# Fitting a nanobody to a UPF0235 protein

How can a binder cover nonpolar patches on a pair of helices while also satisfying nearby charges and the backbone of a strand? Burying nonpolar surface is generally favorable, but polar groups that lose their water need new partners. This is the problem a nanobody faces on the UPF0235 protein IPK28_11850 from Devosiaceae. All structures and effects described here come from computation and are plausible predictions that no experiment has checked.

The target sequence, possibly one domain of the protein: MNLRVTPNAGVDRIDGVERRDDGTEVLRVRVRAVPDRGRANAAVAELLAALLGVPRTAIALTSGETSRLKTVRVQGDSEAIRKRLAPLDPGAGG

The starting nanobody: EVQLVESGGGVVQPGGSLRLSCVASRIIGRIEYVAWYRQTPGNQRDWLATIVSDDTVNYADSVKGRFTVSRDNAKNTVYLQMNSLRPEDTALYYCRDILAGYWGQGTLVTVSS

Computed backbone of the complex, before any changes:
Amino acid sequence: MNLRVTPNAGVDRIDGVERRDDGTEVLRVRVRAVPDRGRANAAVAELLAALLGVPRTAIALTSGETSRLKTVRVQGDSEAIRKRLAPLDPGAGG
Amino acid sequence: EVQLVESGGGVVQPGGSLRLSCVASRIIGRIEYVAWYRQTPGNQRDWLATIVSDDTVNYADSVKGRFTVSRDNAKNTVYLQMNSLRPEDTALYYCRDILAGYWGQGTLVTVSS
């Protein structure tokens, strides 16, 4: 799943789903952690694990380690994960 | 603005039960994603459980079978039912609105004779 991460924010939160021009979806995420020594990446992983109800070890960063645009892999039931994400995109149902 | 208030903490003996409440105030709409955490002195907050938009609940291994999360949407309240409590469950318990990033102040649970 694709993320747009704002580090060094005043709060750890999920801002919502953004649909990009190429049709991909990006989950916008803010974290308090600074973007240093993987602290922001760790905070993002914790927040996603809590959001999706999966163990922290089920979340792996696959690209964008030093970029605000990141890709993570989520281990688990793909259909359940998609269902848990659906309310974050209120326009998806059309 | 959203405020969360935890309640129901107290002192119980080992093997006892408590039910914590997380009440949301000043909310336009429902809280869709609520997580429970706990924190012991000198440690980071530990994730315990998340109730998601369809009322599915996912639990940390350390509390599976002992803790149950439920939701009452009419009251904007999420509950944490804690059974078979142990001294190591002694902690400050927090609820968290995952989407908005709000935390409650915490409610203290002490499990001791």

Numbering runs sequentially along each chain and follows no antibody scheme. Target residues are always labelled as such, and all others belong to the nanobody, whose binding loops are CDR1, CDR2 and CDR3. Each design is made from, and compared with, the best design so far.

## CDR2 and the helical face

What does N58Q do in CDR2?

Result: Predicted affinity is about the same, and the starting design stays. N58 rests against target G53 and hydrogen-bonds to target R84. The longer glutamine touches both but loses the hydrogen bond, while I98 gains contact with target A50. These changes may offset one another.

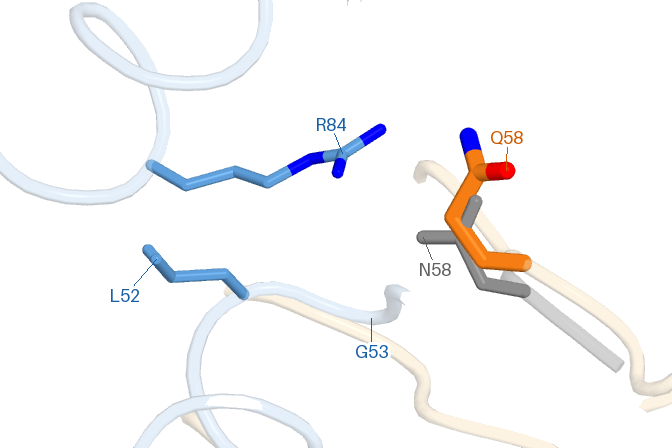
N58Q beside target L52, G53 and R84, with the old side chain in gray, the new one in orange and target residues in blue. Each close-up shows one of several predicted models, with close polar atoms joined by dashes; the text goes by what most predictions agree on, which may be fewer bonds.

How does S53R, in the same loop, fare?

Result: The predicted effect is neutral, and the substitution is not kept. Serine only grazes target P87, whereas arginine lies against it. The extra contact may just repay the cost of restraining a flexible side chain.

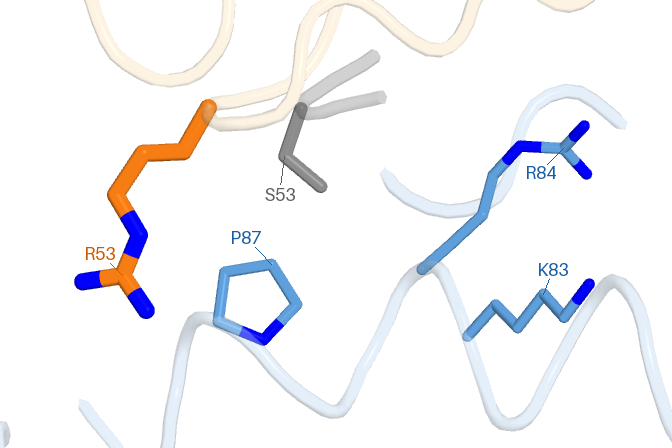
S53R with target K83, R84 and P87.

## CDR3 and the target strand

What follows from G101Q in CDR3?

Result: Predicted affinity falls sharply, so glycine stays. G101 lightly brushes target V11, D12 and R13, and with glutamine the nanobody cannot be placed reliably. There may be no room for a side chain, or the loop may need a backbone shape that glycine adopts easily.

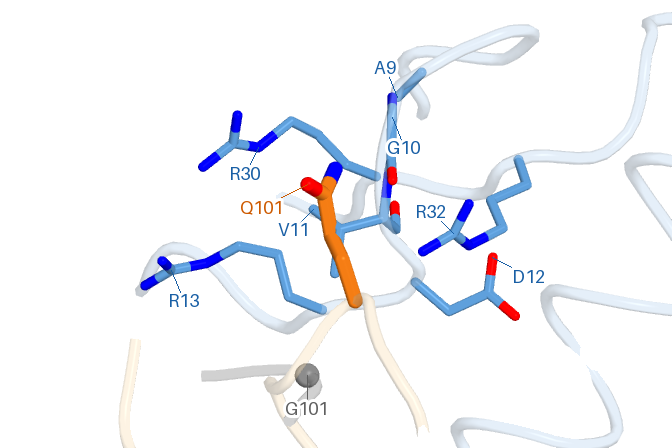
G101Q laid onto the earlier design's pose, near target V11, D12 and R13.

What happens with L99V, also in CDR3?

Result: This design is a better predicted binder and becomes the best design so far. Like leucine, valine forms a backbone-to-backbone hydrogen bond with target I14 and nestles against target I14 and L88.

The differences lie elsewhere. V52 gains contact with target L52, D54 forms a salt bridge to target R84, and T56 meets the same arginine. Meanwhile, Y37 loses its hydrogen bond to target E46, and W47 leaves target A50 and G53. The shorter side chain may let the nanobody settle differently on the helices.

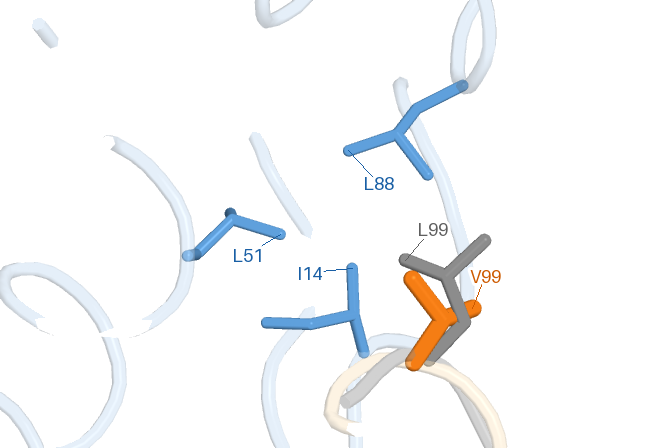
L99V among target I14, L51 and L88.

How does the neighboring substitution A100G compare?

Result: Predicted affinity rises, and A100G is carried forward. Both residues only skim target R13, but T50 gains a hydrogen bond to the backbone of target A50. The benefit may therefore come indirectly, through an adjustment of the loop.

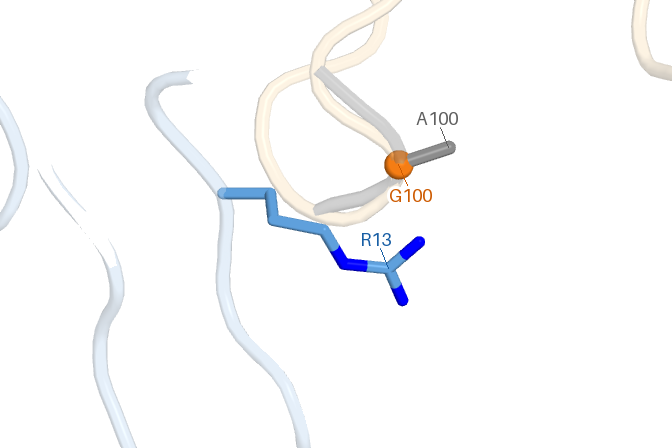
A100G beside target R13.

## Across the three loops

What is the effect of E32Y+N58R+V99Y+G101L?

Result: The combination is strongly disfavored by the calculation and is dropped. Beforehand, E32 contacts target P87, N58 meets target G53, V99 holds target I14 and L88, and G101 lies near target V11 to R13. Afterward, no dependable binding arrangement emerges. The loss of G101 is a suspect, given G101Q, as is the bulk of tyrosine at 99, but neither is isolated here.

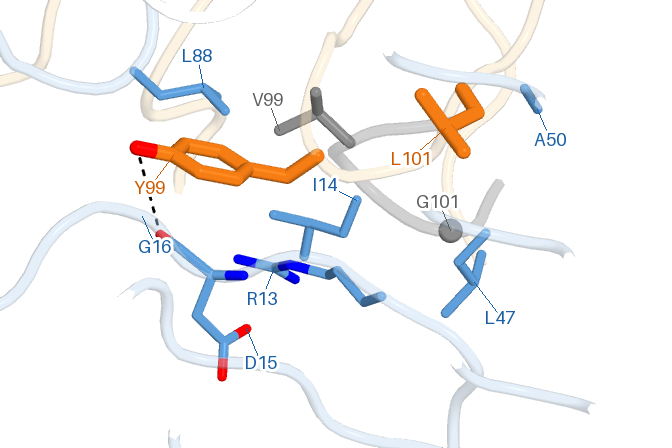
V99Y and G101L, with target residues including R13, I14, L47 and L88.

And what of I28P+I31L+S53P+G100R?

Result: The predicted effect is positive, and all four substitutions enter the best design so far. CDR1 positions 28 and 31 have no lasting target contact before or after. S53 by now touches target P87 and hydrogen-bonds to the backbone of target R84, and proline keeps only the first contact. R100 grazes target V11 as well as target R13. Elsewhere, W47 regains target A50, while V52 and D54 lose their packing against target R84 and K83, respectively.

Prolines restrict the backbone and may hold the loops in a suitable shape, but no single substitution can take the credit.

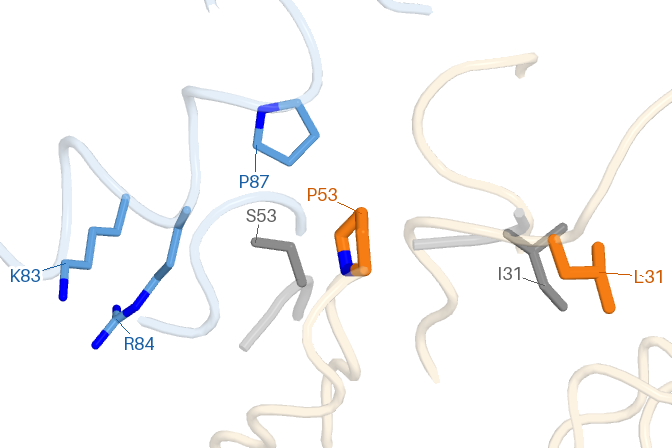
S53P and I31L, shown with target K83, R84 and P87.

What does a negative charge in CDR2, N58E, change?

Result: Predicted affinity hardly moves, so N58 remains. Glutamate keeps the contact with target G53 and adds packing and a salt bridge with target R84. Such a pair may gain little more than it pays to shed water.

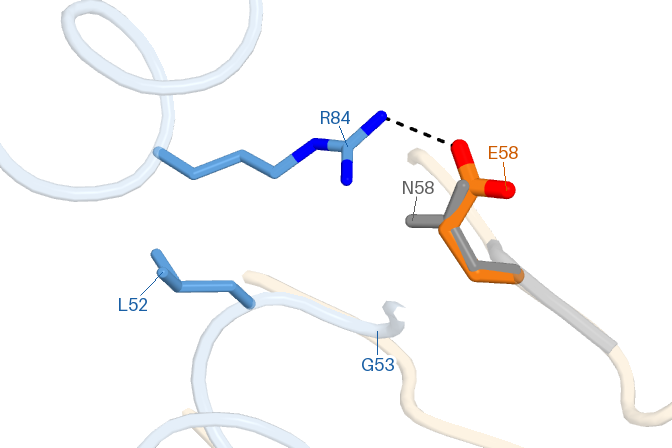
N58E near target L52, G53 and R84.

## CDR3 opposite target E46

How does the interface respond to R96M?

Result: This design is a far poorer predicted binder and is set aside. R96 forms a salt bridge with target E46, whereas uncharged methionine leans on target D12. Y37 also loses its hydrogen bond to target E46, and V99 its packing against target I14. The arginine appears to support several contacts beyond its own.

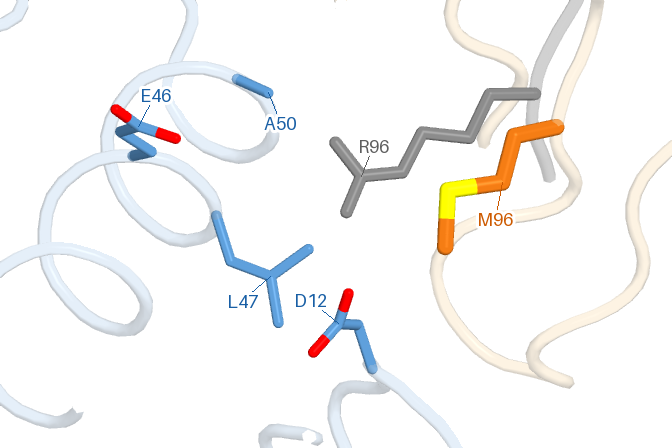
R96M with target D12, E46, L47 and A50.

What about R96K, which swaps one basic residue for another?

Result: Predicted affinity falls, and R96 is retained. Lysine makes only glancing contact with target D12 and L47, and both the salt bridge and the Y37 hydrogen bond to target E46 disappear. Positive charge alone seems insufficient, so arginine's reach and its broad hydrogen-bonding tip probably matter.

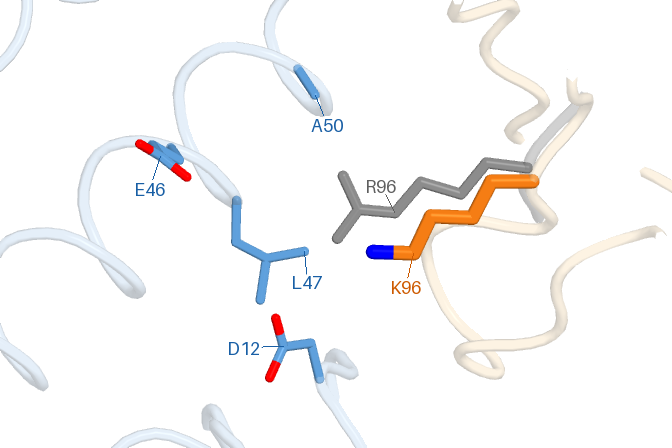
R96K with target D12, E46, L47 and A50.

## CDR1 and CDR2 around target R84 and P87

What comes of V52I in CDR2?

Result: The predicted effect is negative, so valine stays. V52 sits just within reach of target L51 and R84, while the larger isoleucine presses against target R84. The contacts do not explain the decline.

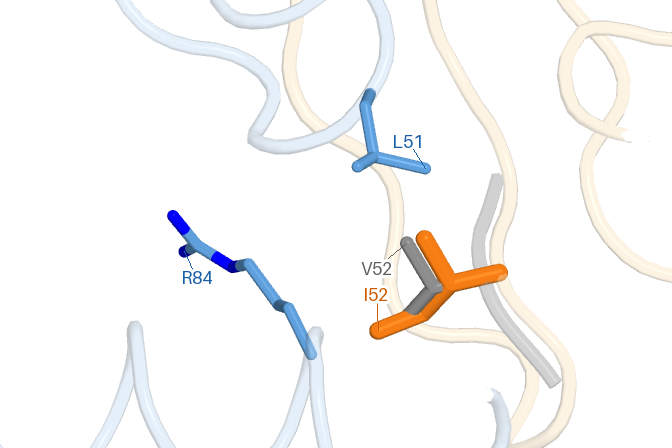
V52I beside target L51 and R84.

How does P53L fare at the next position?

Result: It is disfavored by the calculation and is not adopted. Leucine contacts target P87 as proline does, and V52 gains contact with target R84. Since no contact is lost, the cost may lie in freeing a backbone that proline restrains.

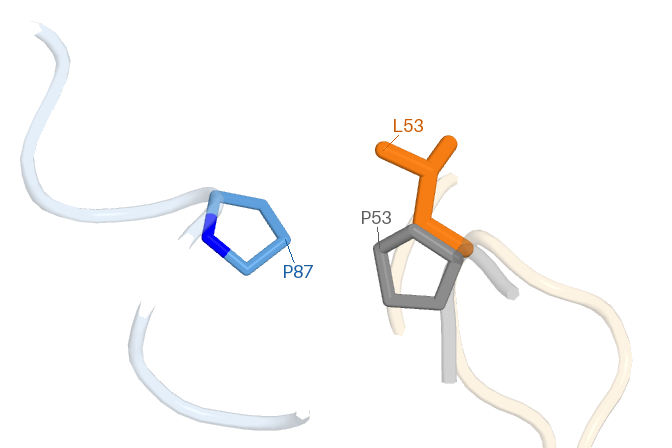
P53L next to target P87.

What does P53R do there?

Result: The design is a poorer predicted binder, and P53 remains. Arginine keeps the contact with target P87 and even adds a hydrogen bond to its backbone. Together with P53L and the neutral S53R, this suggests that proline's effect on loop shape counts for more than added contact.

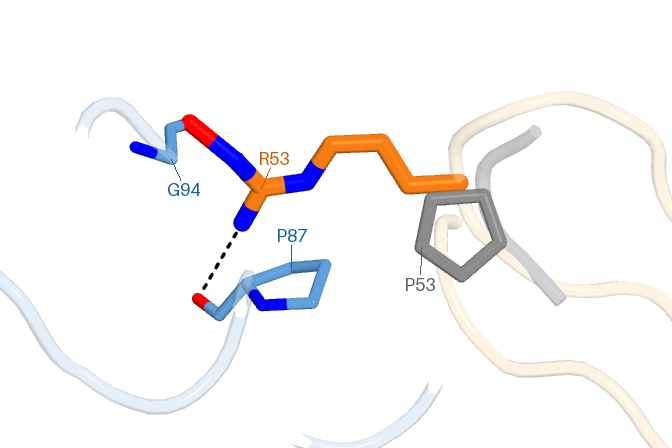
P53R with target P87 and G94.

What is the outcome of Y33V in CDR1?

Result: Predicted affinity drops steeply, so tyrosine is kept. Y33 spans target L51, P87 and L88 and hydrogen-bonds to the backbone of target R84. Valine reaches only target L51. This patch seems to suit a broad ring that bridges the two helices and carries a polar tip.

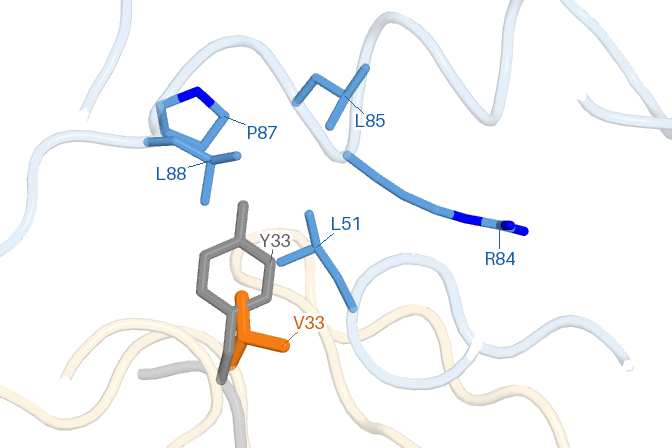
Y33V among target L51, R84, L85, P87 and L88.

## CDR3 and its surroundings

What happens with I98Y in CDR3?

Result: The predicted effect is strongly negative, and I98 stays. Isoleucine fits against the nonpolar target residues A50 and L51, while the tyrosine design finds no convincing placement. A long, rigid ring probably crowds this stretch of helix.

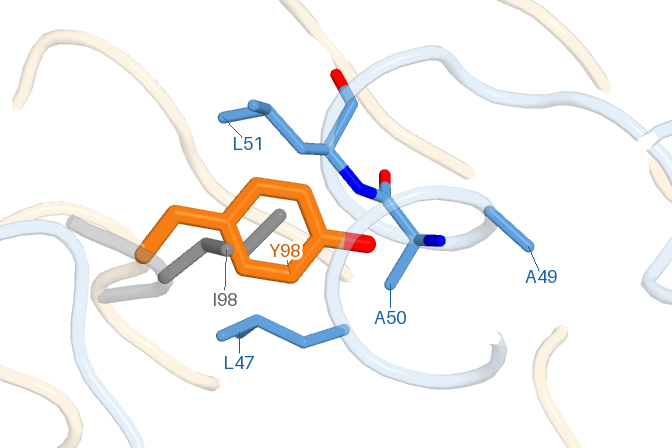
I98Y laid onto the earlier design's pose, with target L47, A49, A50 and L51.

How does N58S+R96K+R100H+G101R compare?

Result: It is a much poorer predicted binder, and none of its substitutions is kept. In the parent, N58 touches target G53, R96 pairs with target E46, and R100 and G101 skim the region of target V11 to R13. The new complex is too uncertain for contacts to be assigned. R96K is unfavorable alone, and G101R removes the glycine again, so both may contribute, though their shares are unknown.

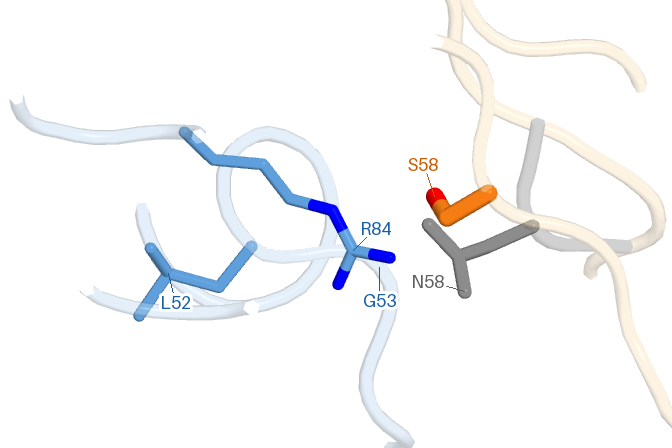
N58S near target L52, G53 and R84.

## The interface as a whole

The best design overall carries I28P+I31L+S53P+L99V+A100R relative to the start, with position 100 passing through glycine on the way. It is a far better predicted binder than the starting nanobody, although confidence in its modelled interface is only moderate.

Its sequence: EVQLVESGGGVVQPGGSLRLSCVASRIPGRLEYVAWYRQTPGNQRDWLATIVPDDTVNYADSVKGRFTVSRDNAKNTVYLQMNSLRPEDTALYYCRDIVRGYWGQGTLVTVSS

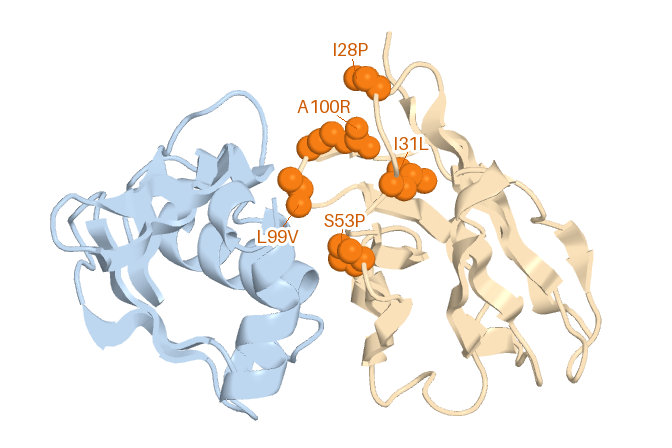
The whole final complex, with the target in pale blue, the nanobody in pale orange and side chains that differ from the start as orange spheres.

The predictions favor a binder built around tyrosine at 33, covering target L51, P87 and L88, and arginine at 96, pairing with target E46 alongside Y37. They also favor compact, branched nonpolar side chains in CDR3: I98 against target A50 and L51, and V99 against target I14, where the two backbones hydrogen-bond. W47 and T50 add contacts around target A50, though neither is varied here.

Elsewhere, the calculation prefers proline at 53, valine at 52 and glycine at 101, while position 58 accepts asparagine, glutamine or glutamate about equally. It argues against shrinking Y33, replacing R96, putting a bulky ring at 98 or adding a large side chain at 101. Extra contacts with target R84 or P87 do not by themselves raise predicted affinity, so preserving the main contacts and the loop shapes that present them appears to matter more.